# Mutating a nanobody against a YgjP-like metallopeptidase

The target was a bacterial YgjP-like metallopeptidase domain-containing protein, possibly a single domain of it.

Target sequence: MSATGETESPARDCVHWGRTTIHYEISFRARKTLAISVHPDLRVSVTAPLDSDPEVIRARVRKHGAWIREQWRELELYLPKQPPRRFVNGETHRYLGRQYRLRAIQGEVNSVKCLRGYFQITSREEPTPALARRRLEAWLRDRAEAVFHQRLEVCQTRAEREGIPRPILKIKRMRKRWGSCAADGTITLNLELIQAPKECIDYVIMHELCHLEEAHHGPRFWALLEKLMPDYDQRRALLNRVIAQ

Starting nanobody (VHH) sequence: QVQLVESGGGLVQAGGSLRLSCAASERIISNYFMGWFRQAPGKEREFVAAITPGVGITDYADSVKGRFTISRDNNKNTISLQMNSLKPEDTAVYYCAANGPGYIDLDPRRYVHWGQGTQVTVSS

This is the structural model for those sequences.
């Protein structure tokens, strides 16, 4: 703590582990032991005793390098990488794996239609990017509610045969991942997943269903996923291509 | 619901050995950071040993390093603590504990899942 009592910015450090450099932030706290966290955005943070030797911290992080790499590998599939949308006319938006150009127009009836390569947003008011965003996002959320529940039923039929319990489904905008699985049996899907082809939506759903039985991406997790969805690698690759474009 | 069940405690003479086991669900054994803690009468619960899921990276308290070995058996859904060269100072109730994925911490106050404990007594 500084002389003013304010908390200092976290220290930063790194270690070399094989060819990998592991960067991490350090927060010093009143405690006796060191904690290591790997966050959904792949950041590594360390909570350390106030008087910790930096080399002791580096040694502990290095010791857990293999575990950190496993966590990174598991998390990489869930990083949305697309830049923010501006919701202007001509901008490309994806829906179920196809591209549509935004067309905001003024008309007599408020509507959103997906037709012939366009998202046509008709508003009584003069179109603005904020209005277009609000109407398109509302339409996409309604579609996500229908589509994600439909795809969950398809995936769950097969998952139930393998003893995986039925989840509670939530849909929300997430900035750092495509999906998550909570200990209470809740699966959350990122609203942005509505951009992907249904087979990629199925992949994310099945991936999260497998987490109800296998919390980490170890050999048992991958064996279960492969049993339920033998082509999961192809779907994962497709999802990565969609978010890159 | 997480359930952790310890077994294998008992009375042993100094220099002897015991093997503790902790049974849990396949999901917990395969995916959680797990460890052993102990509490002697009148003392705070203290860290003994821990193991990561997956690659199985281990940590030990200095007082047990070289004498105790933690291991994981995914086929039997257990973690175990092999305790060799036991000393009277090792007398305590031993607890199995689990913490969630993505997080490594050896502080007992940061664990939310605990077994009921098993008594280990080392006589002189």
């Amino acid at each position: 703590m500084s002389a003013t009592g304010e908390t200092e910015s976290p220290a930063r450090d790194c270690v070399h582990w094989g060819r990998t450099t592991i960067h991490y932030e350090i927060s010093f706290r009143a405690r006796k032991t060191l904690a290591i966290s790997v966050h959904p955005d792949l950041r590594v943070s360390v909570t350390a005793p106030l008087d910790s030797d930096p080399e002791v911290i580096r040694a502990r992080v290095r010791k857990h390098g293999a575990w950190i790499r496993e966590q990174w590998r598991e998390l990489e599939l869930y990083l949305p990488k697309q830049p923010p949308r501006r919701f202007v006319n001509g901008e490309t938006h994806r829906y179920l794996g196809r591209q549509y150009r935004l067309r905001a127009i003024q008309g007599e009836v408020n509507s959103v239609k997906c037709l012939r390569g366009y998202f046509q947003i008709t508003s009584r008011e003069e179109p603005t990017p904020a209005l277009a965003r609000r109407r398109l996002e509302a339409w996409l959320r309604d579609r996500a509610e229908a589509v994600f529940h439909q795809r969950l039923e398809v995936c769950q039929t097969r998952a139930e045969r393998e003893g995986i319990p039925r989840p509670i489904l939530k849909i929300k905008r997430m900035r750092k991942r495509w999906g998550s699985c909570a200990a209470d049996g809740t699966i959350t899907l990122n609203l942005e997943l509505i951009q992907a082809p249904k087979e990629c939506i199925d992949y994310v759903i099945m991936h999260e269903l497998c987490h109800l039985e296998e919390a980490h991406h170890g050999p048992r997790f991958w064996a279960l996923l492969e049993k339920l969805m033998p082509d999961y690698d192809q779907r994962r690759a497709l999802l990565n291509r969609v978010i890159a474009q | 619901q997480v359930q952790l069940v310890e077994s294998g405690g008992g009375l042993v003479q100094a220099g002897g050995s015991l093997r503790l086991s902790c049974a849990a669900s396949e999901r917990i054994i395969s995916n959680y950071f797990m460890g052993w803690f102990r509490q002697a009468p009148g003392k705070e619960r203290e860290f003994v040993a821990a193991i990561t899921p997956g690659v199985g990276i281990t940590d030990y308290a200095d007082s047990v390093k070289g004498r105790f070995t933690i291991s994981r058996d995914n086929n039997k859904n257990t973690i175990s603590l092999q305790m060799n060269s036991l000393k009277p100072e090792d007398t305590a109730v031993y607890y199995c504990a689990a913490n969630g994925p993505g997080y490594i911490d050896l502080d007992p106050r940061r664990y939310v899942h605990w077994g009921q404990g098993t008594q280990v007594t080392v006589s002189s």

Residues are numbered sequentially along each chain, not by an antibody scheme. Every structure and outcome here was computed, and nothing was measured at the bench.

The starting nanobody met a helix and a neighbouring strand of the target. Its CDR2 loop covered the helix, with T52 and V55 against target W67, I57 against target K63 and H64, and D59 in salt bridges with target R60 and K63. CDR3 followed the strand, where binder G102 and I104 formed backbone hydrogen bonds with target V38 and I36, respectively. Each step was compared with the working design, meaning the best sequence found up to that point.

## Step 1: Y32S+Y103E+I104R+L106F

The combination Y32S+Y103E+I104R+L106F was predicted to be damaging and was dropped. Binder Y32 had made no consistent contact, while Y103 had rested on target A35, I104 on target H64 and W67, and L106 on target T33. The variant could not be placed reliably. Putting charges at two packing positions may have been costly, but no single mutation could be blamed.

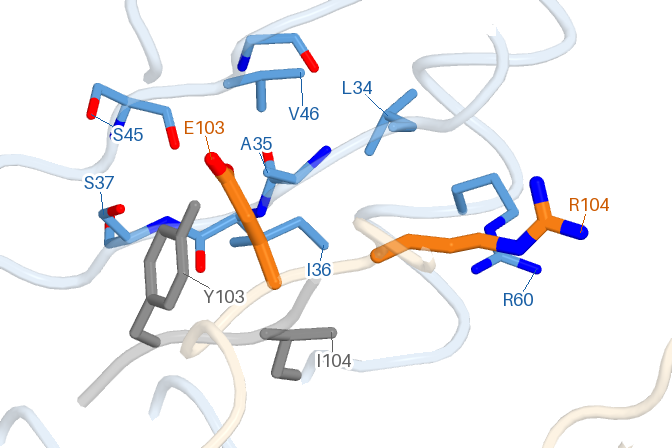
Binder I104R and Y103E near target A35, I36, S37 and R60, with old side chains in gray, new ones in orange and target residues in blue. Dashes in these pictures mark polar contacts in a single prediction; the text goes by what most predictions agree on, which may be fewer bonds.

## Step 2: V112D

V112D alone was predicted to be damaging, so the starting sequence remained the working design. Binder V112 had no stable partner on the target, and the aspartate variant gave no trustworthy binding geometry. The contacts did not explain the result.

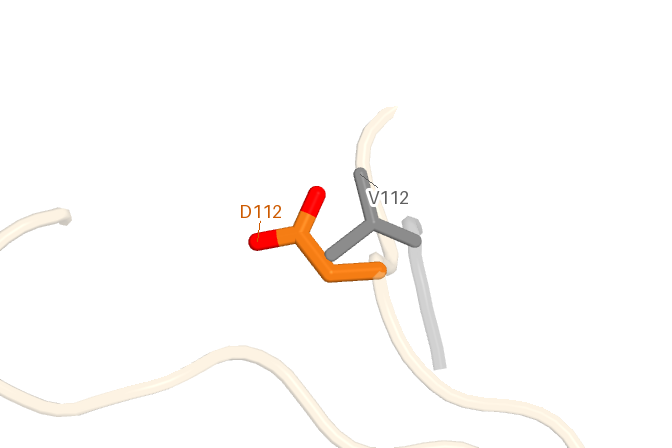
Binder V112D, with no target residue near enough to draw.

## Step 3: Y103H

Y103H was predicted to be advantageous and entered the working design. The binder's tyrosine had leaned on target A35, whereas the histidine formed a hydrogen bond with S37 on the same strand. A shorter ring with polar nitrogens plausibly suited that serine's hydroxyl. CDR2 also gained contacts, as P53 met target W67 and the V55 backbone bonded to target E70.

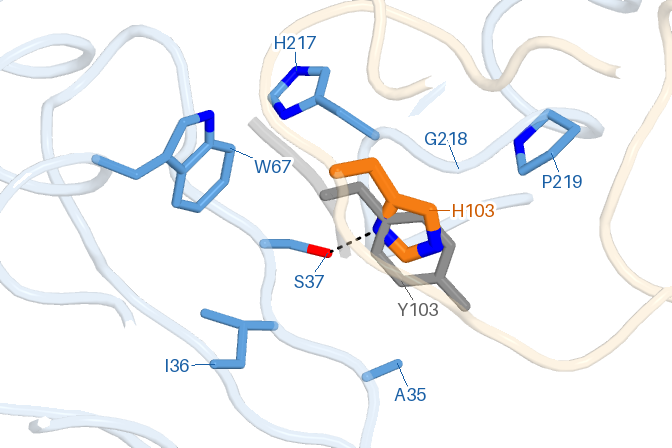
Binder Y103H with target A35, I36, S37 and W67.

## Step 4: R27A+D59E+I104V+L106E

Together, R27A+D59E+I104V+L106E were predicted to be severely damaging, and none was kept. Binder R27 had formed a salt bridge with target D233, as D59 had with target R60 and K63. Binder I104 had lain against target H64 and W67, and L106 against target T33. No dependable complex emerged afterwards. Disturbed charge pairing and reduced nonpolar surface were both possible causes.

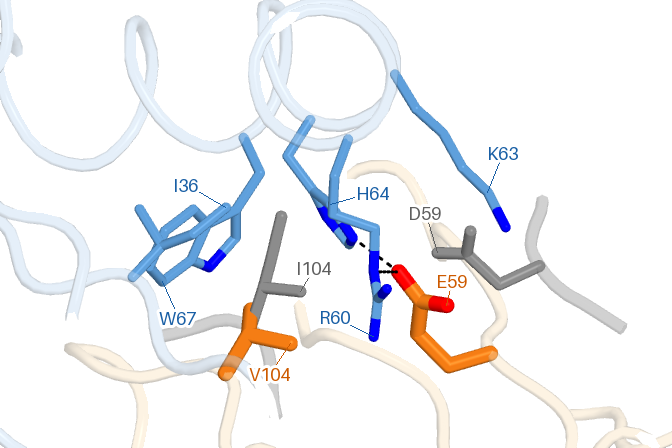
Binder I104V and D59E among target I36, R60, K63, H64 and W67.

## Step 5: V55I

The prediction for V55I was strongly damaging, and valine stayed. In CDR2, V55 had fitted against target A66, W67 and E70, with its backbone bonded to E70. Isoleucine adds only one carbon, yet the variant's position on the target became uncertain. There may have been little spare room against the helix.

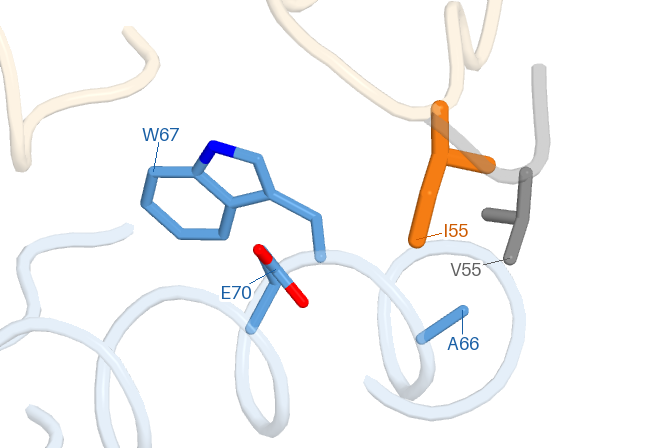
Binder V55I beside target A66, W67 and E70.

## Step 6: R27K+P53A+P101H+I104K

R27K+P53A+P101H+I104K was predicted to be highly damaging and was discarded. Binder R27 had paired with target D233, P53 and P101 had touched target W67 and W222, respectively, and I104 had sat against target H64 and W67. The new contacts could not be established. Removing two prolines may have loosened the loops, and lysine brought charge to a packing position, but these effects were not separable.

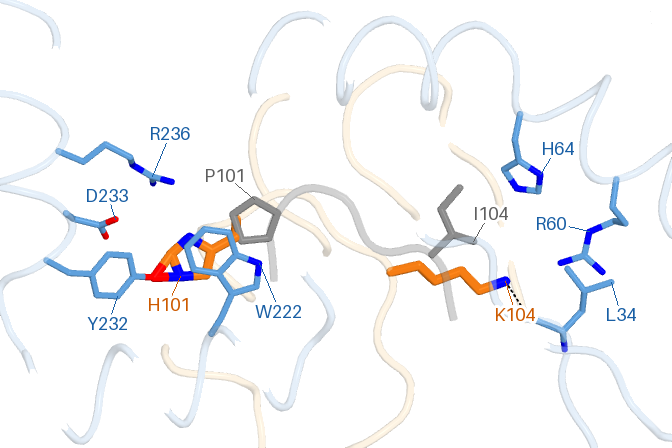
Binder I104K and P101H with target R60, H64, W222 and D233.

## Step 7: I104V

Made by itself, I104V was predicted to be damaging, so isoleucine was retained. The binder's valine preserved the backbone bond to target I36 and still reached target H64 and W67. With the partners unchanged, a reasonable inference was that the smaller side chain filled the space beside those rings less completely.

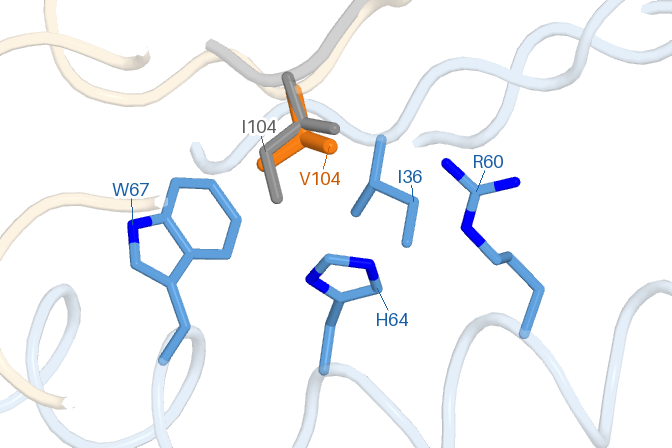
Binder I104V with target I36, R60, H64 and W67.

## Step 8: T52W

T52W came out as severely damaging in the prediction and was not adopted. The small CDR2 threonine had nestled against target W67, and no convincing arrangement was found with tryptophan there. Aromatic rings can stack favourably, but only given space, which this position probably lacked.

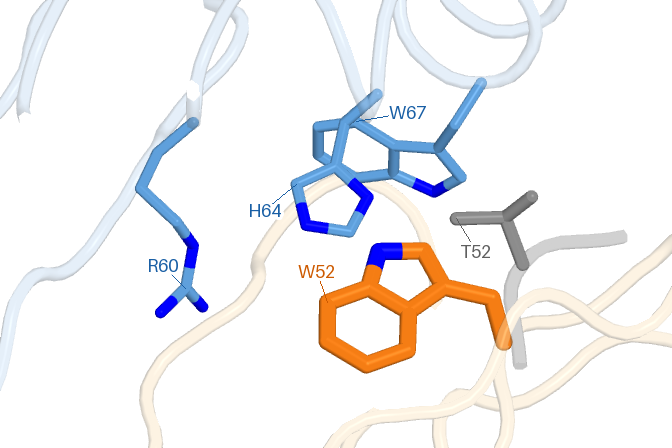
Binder T52W near target R60, H64 and W67.

## Step 9: G54Q+G100R+G102Y+L106Y

The set G54Q+G100R+G102Y+L106Y was predicted to be advantageous, and all four mutations joined Y103H in the working design. Binder G54 had only grazed target E70, while Q54 lay against it and hydrogen-bonded to target Q71. Likewise, binder G100 had skimmed target W222, whereas R100 settled against both W222 and P219.

Binder Y102 kept the glycine's backbone bond to target V38. It added packing against target Q71, E74, L75 and R236, with hydrogen bonds to E74 and R236. Binder Y106 preserved the leucine's contact with target T33, extended along target R60, and hydrogen-bonded to R60 and H64.

Elsewhere, binder V55 lost its contacts with target E70, and binder N99 left target P219. Larger side chains with polar tips apparently filled enough open space to outweigh these losses, although no one mutation could take the credit.

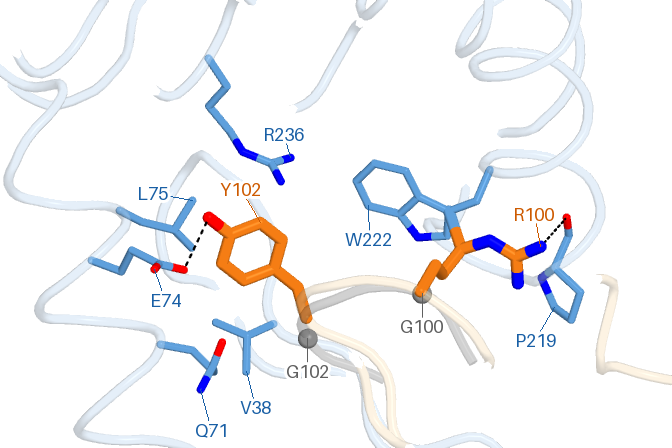
Binder G102Y and G100R with target V38, Q71, E74, L75, P219, W222 and R236.

## Step 10: R110Q

R110Q was carried forward after it was predicted to be advantageous. Binder R110 had held its positive charge close to target R31, whereas the neutral glutamine merely brushed target R31 and P219. The benefit probably came from relieving repulsion, which can improve an interface without adding a bond.

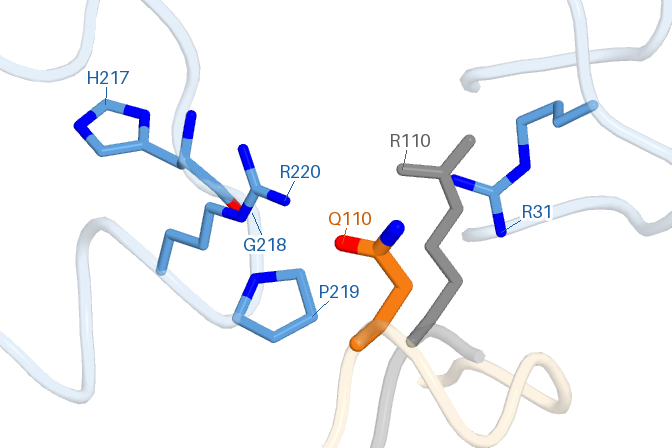
Binder R110Q near target R31, H217, P219 and R220.

## Step 11: N31R+Q54G+I104V+V112P

A heavily damaging effect was predicted for N31R+Q54G+I104V+V112P, leaving the working design unchanged. Binder N31 had made glancing contact with target E74, and the arginine replacing it found no lasting partner. Returning binder Q54 to glycine traded the hydrogen bond with target Q71 for a faint touch on E70. Binder V104 kept the isoleucine's partners, while P112 lost the valine's contact with target P219. Step 7 made I104V a likely contributor, though the other losses may also have mattered.

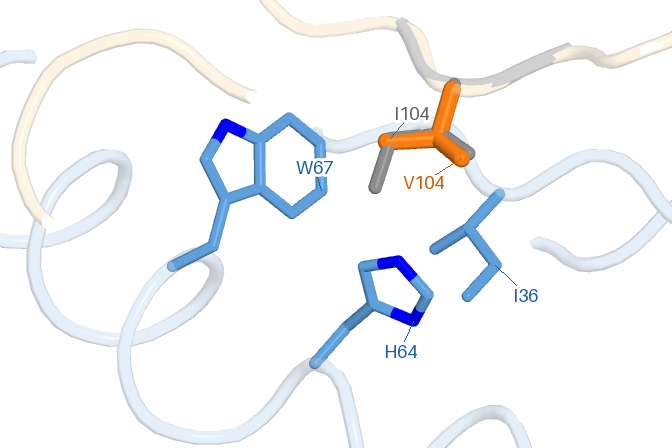
Binder I104V beside target I36, H64 and W67.

## Step 12: V112D

On this working design, V112D was predicted to be strongly damaging and was rejected. Binder V112 now rested against target P219, and aspartate made no persistent contact. A carboxylate is a poor match for proline's nonpolar ring, which may explain why the penalty exceeded that in step 2. It could not be the whole explanation, since the mutation had also been unfavourable without that contact.

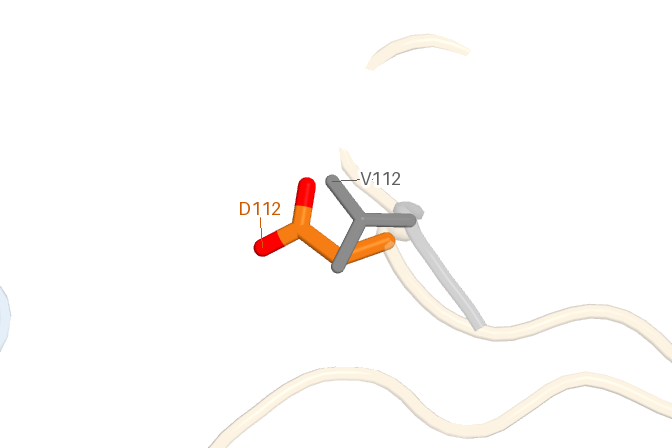
Binder V112D, with no target residue within drawing distance.

## Step 13: I104V

Tried alone once more, I104V was predicted to be severely damaging, and the binder kept I104. Both residues bonded through the backbone to target I36 and touched target H64 and W67. Poorer filling remained a plausible cause, but the contacts did not show why the cost was greater than in step 7.

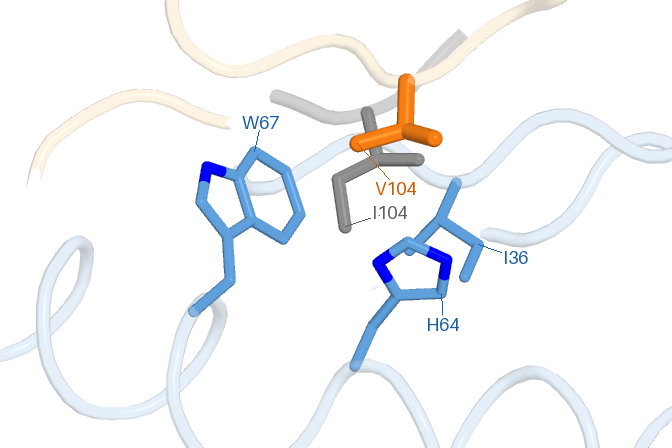
Binder I104V and the surrounding target residues I36, H64 and W67.

## Step 14: P53L+P101V+Y102S+I104K

P53L+P101V+Y102S+I104K was predicted to be very damaging and was set aside. The nanobody shifted on the target. Binder L53 exchanged the proline's contact with target W67 for a backbone bond to target E74, and V101 reached target H39, where P101 had lacked a steady partner. Binder S102 kept the backbone bond to target V38, touched W67 and bonded to Q71, but lost the tyrosine's contacts with E74 and L75. Binder K104 retained the isoleucine's partners.

Unmutated binder residues were affected too: T52 left target W67, Q54 lost its bond to target Q71, and Y106 left target T33. The new contacts seemingly could not make up for this wider disruption.

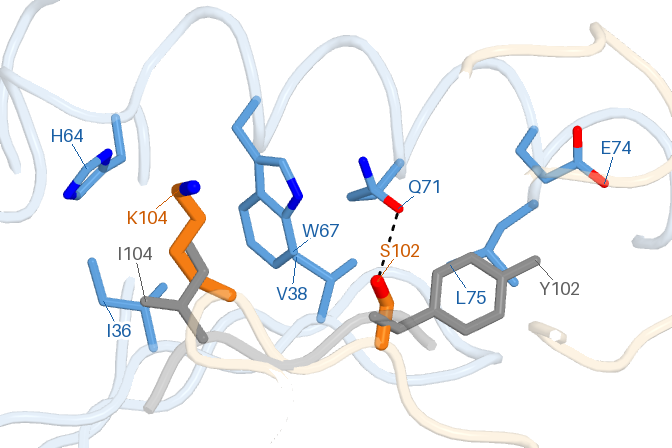
Binder Y102S and I104K with target I36, V38, H64, W67, Q71, E74 and L75.

## Step 15: R109D

R109D was predicted to be tolerated, but it offered no clear gain and was not kept. Neither arginine nor aspartate at this CDR3 position engaged the target consistently, which probably explains why reversing the charge mattered so little. Binder Y106 lost its hydrogen bond to target H64 without evident cost.

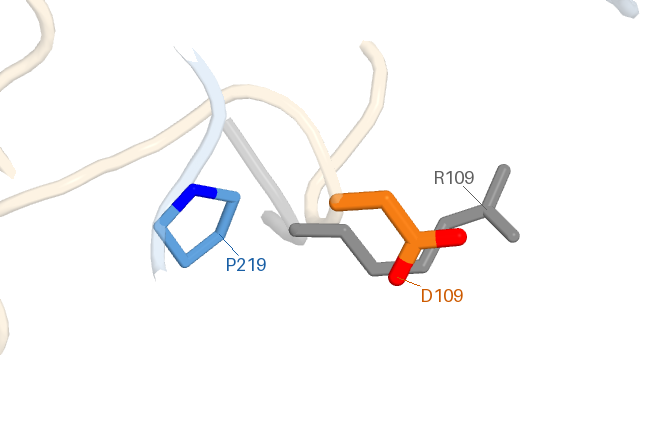
Binder R109D with target P219.

## The final design: G54Q+G100R+G102Y+Y103H+L106Y+R110Q

The best design overall was the one reached in step 10. Its mutations were together predicted to be highly advantageous relative to the start, and its interface was modelled with confidence.

Final sequence: QVQLVESGGGLVQAGGSLRLSCAASERIISNYFMGWFRQAPGKEREFVAAITPQVGITDYADSVKGRFTISRDNNKNTISLQMNSLKPEDTAVYYCAANRPYHIDYDPRQYVHWGQGTQVTVSS

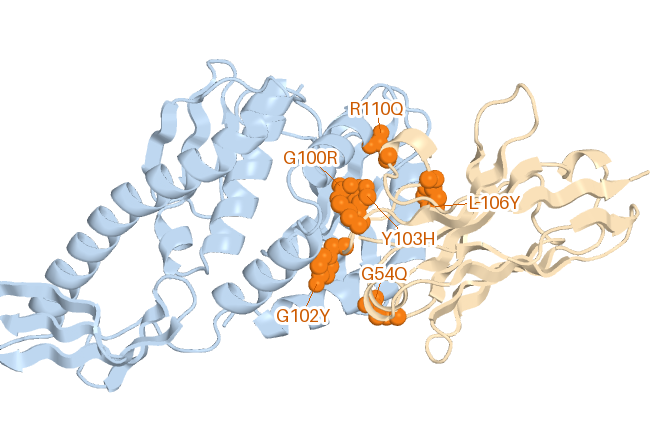
The final complex, with the target in pale blue, the binder in pale orange and side chains that differ from the start as orange spheres.

## What this target wants from a binder

The predictions favoured a CDR3 whose backbone paired with target I36 and V38, with isoleucine at binder position 104 against target H64 and W67. Around that anchor, they favoured binder H103 bonding to target S37, acidic D105 and neutral Q110 near target R31, and nonpolar V112 against target P219. As a group, binder Q54, R100, Y102 and Y106 extended the interface through added packing and hydrogen bonds.

Along the target helix, the preferred designs kept compact binder residues T52, P53 and V55 around target W67, with acidic D59 facing target R60 and K63. In CDR1, basic R27 paired with target D233.

The predictions argued against enlarging binder residues 52 or 55, shortening I104, placing aspartate at 112, or leaving a positive charge at 110. Every variant with a charged residue at 104 also fared poorly, although each carried other mutations as well.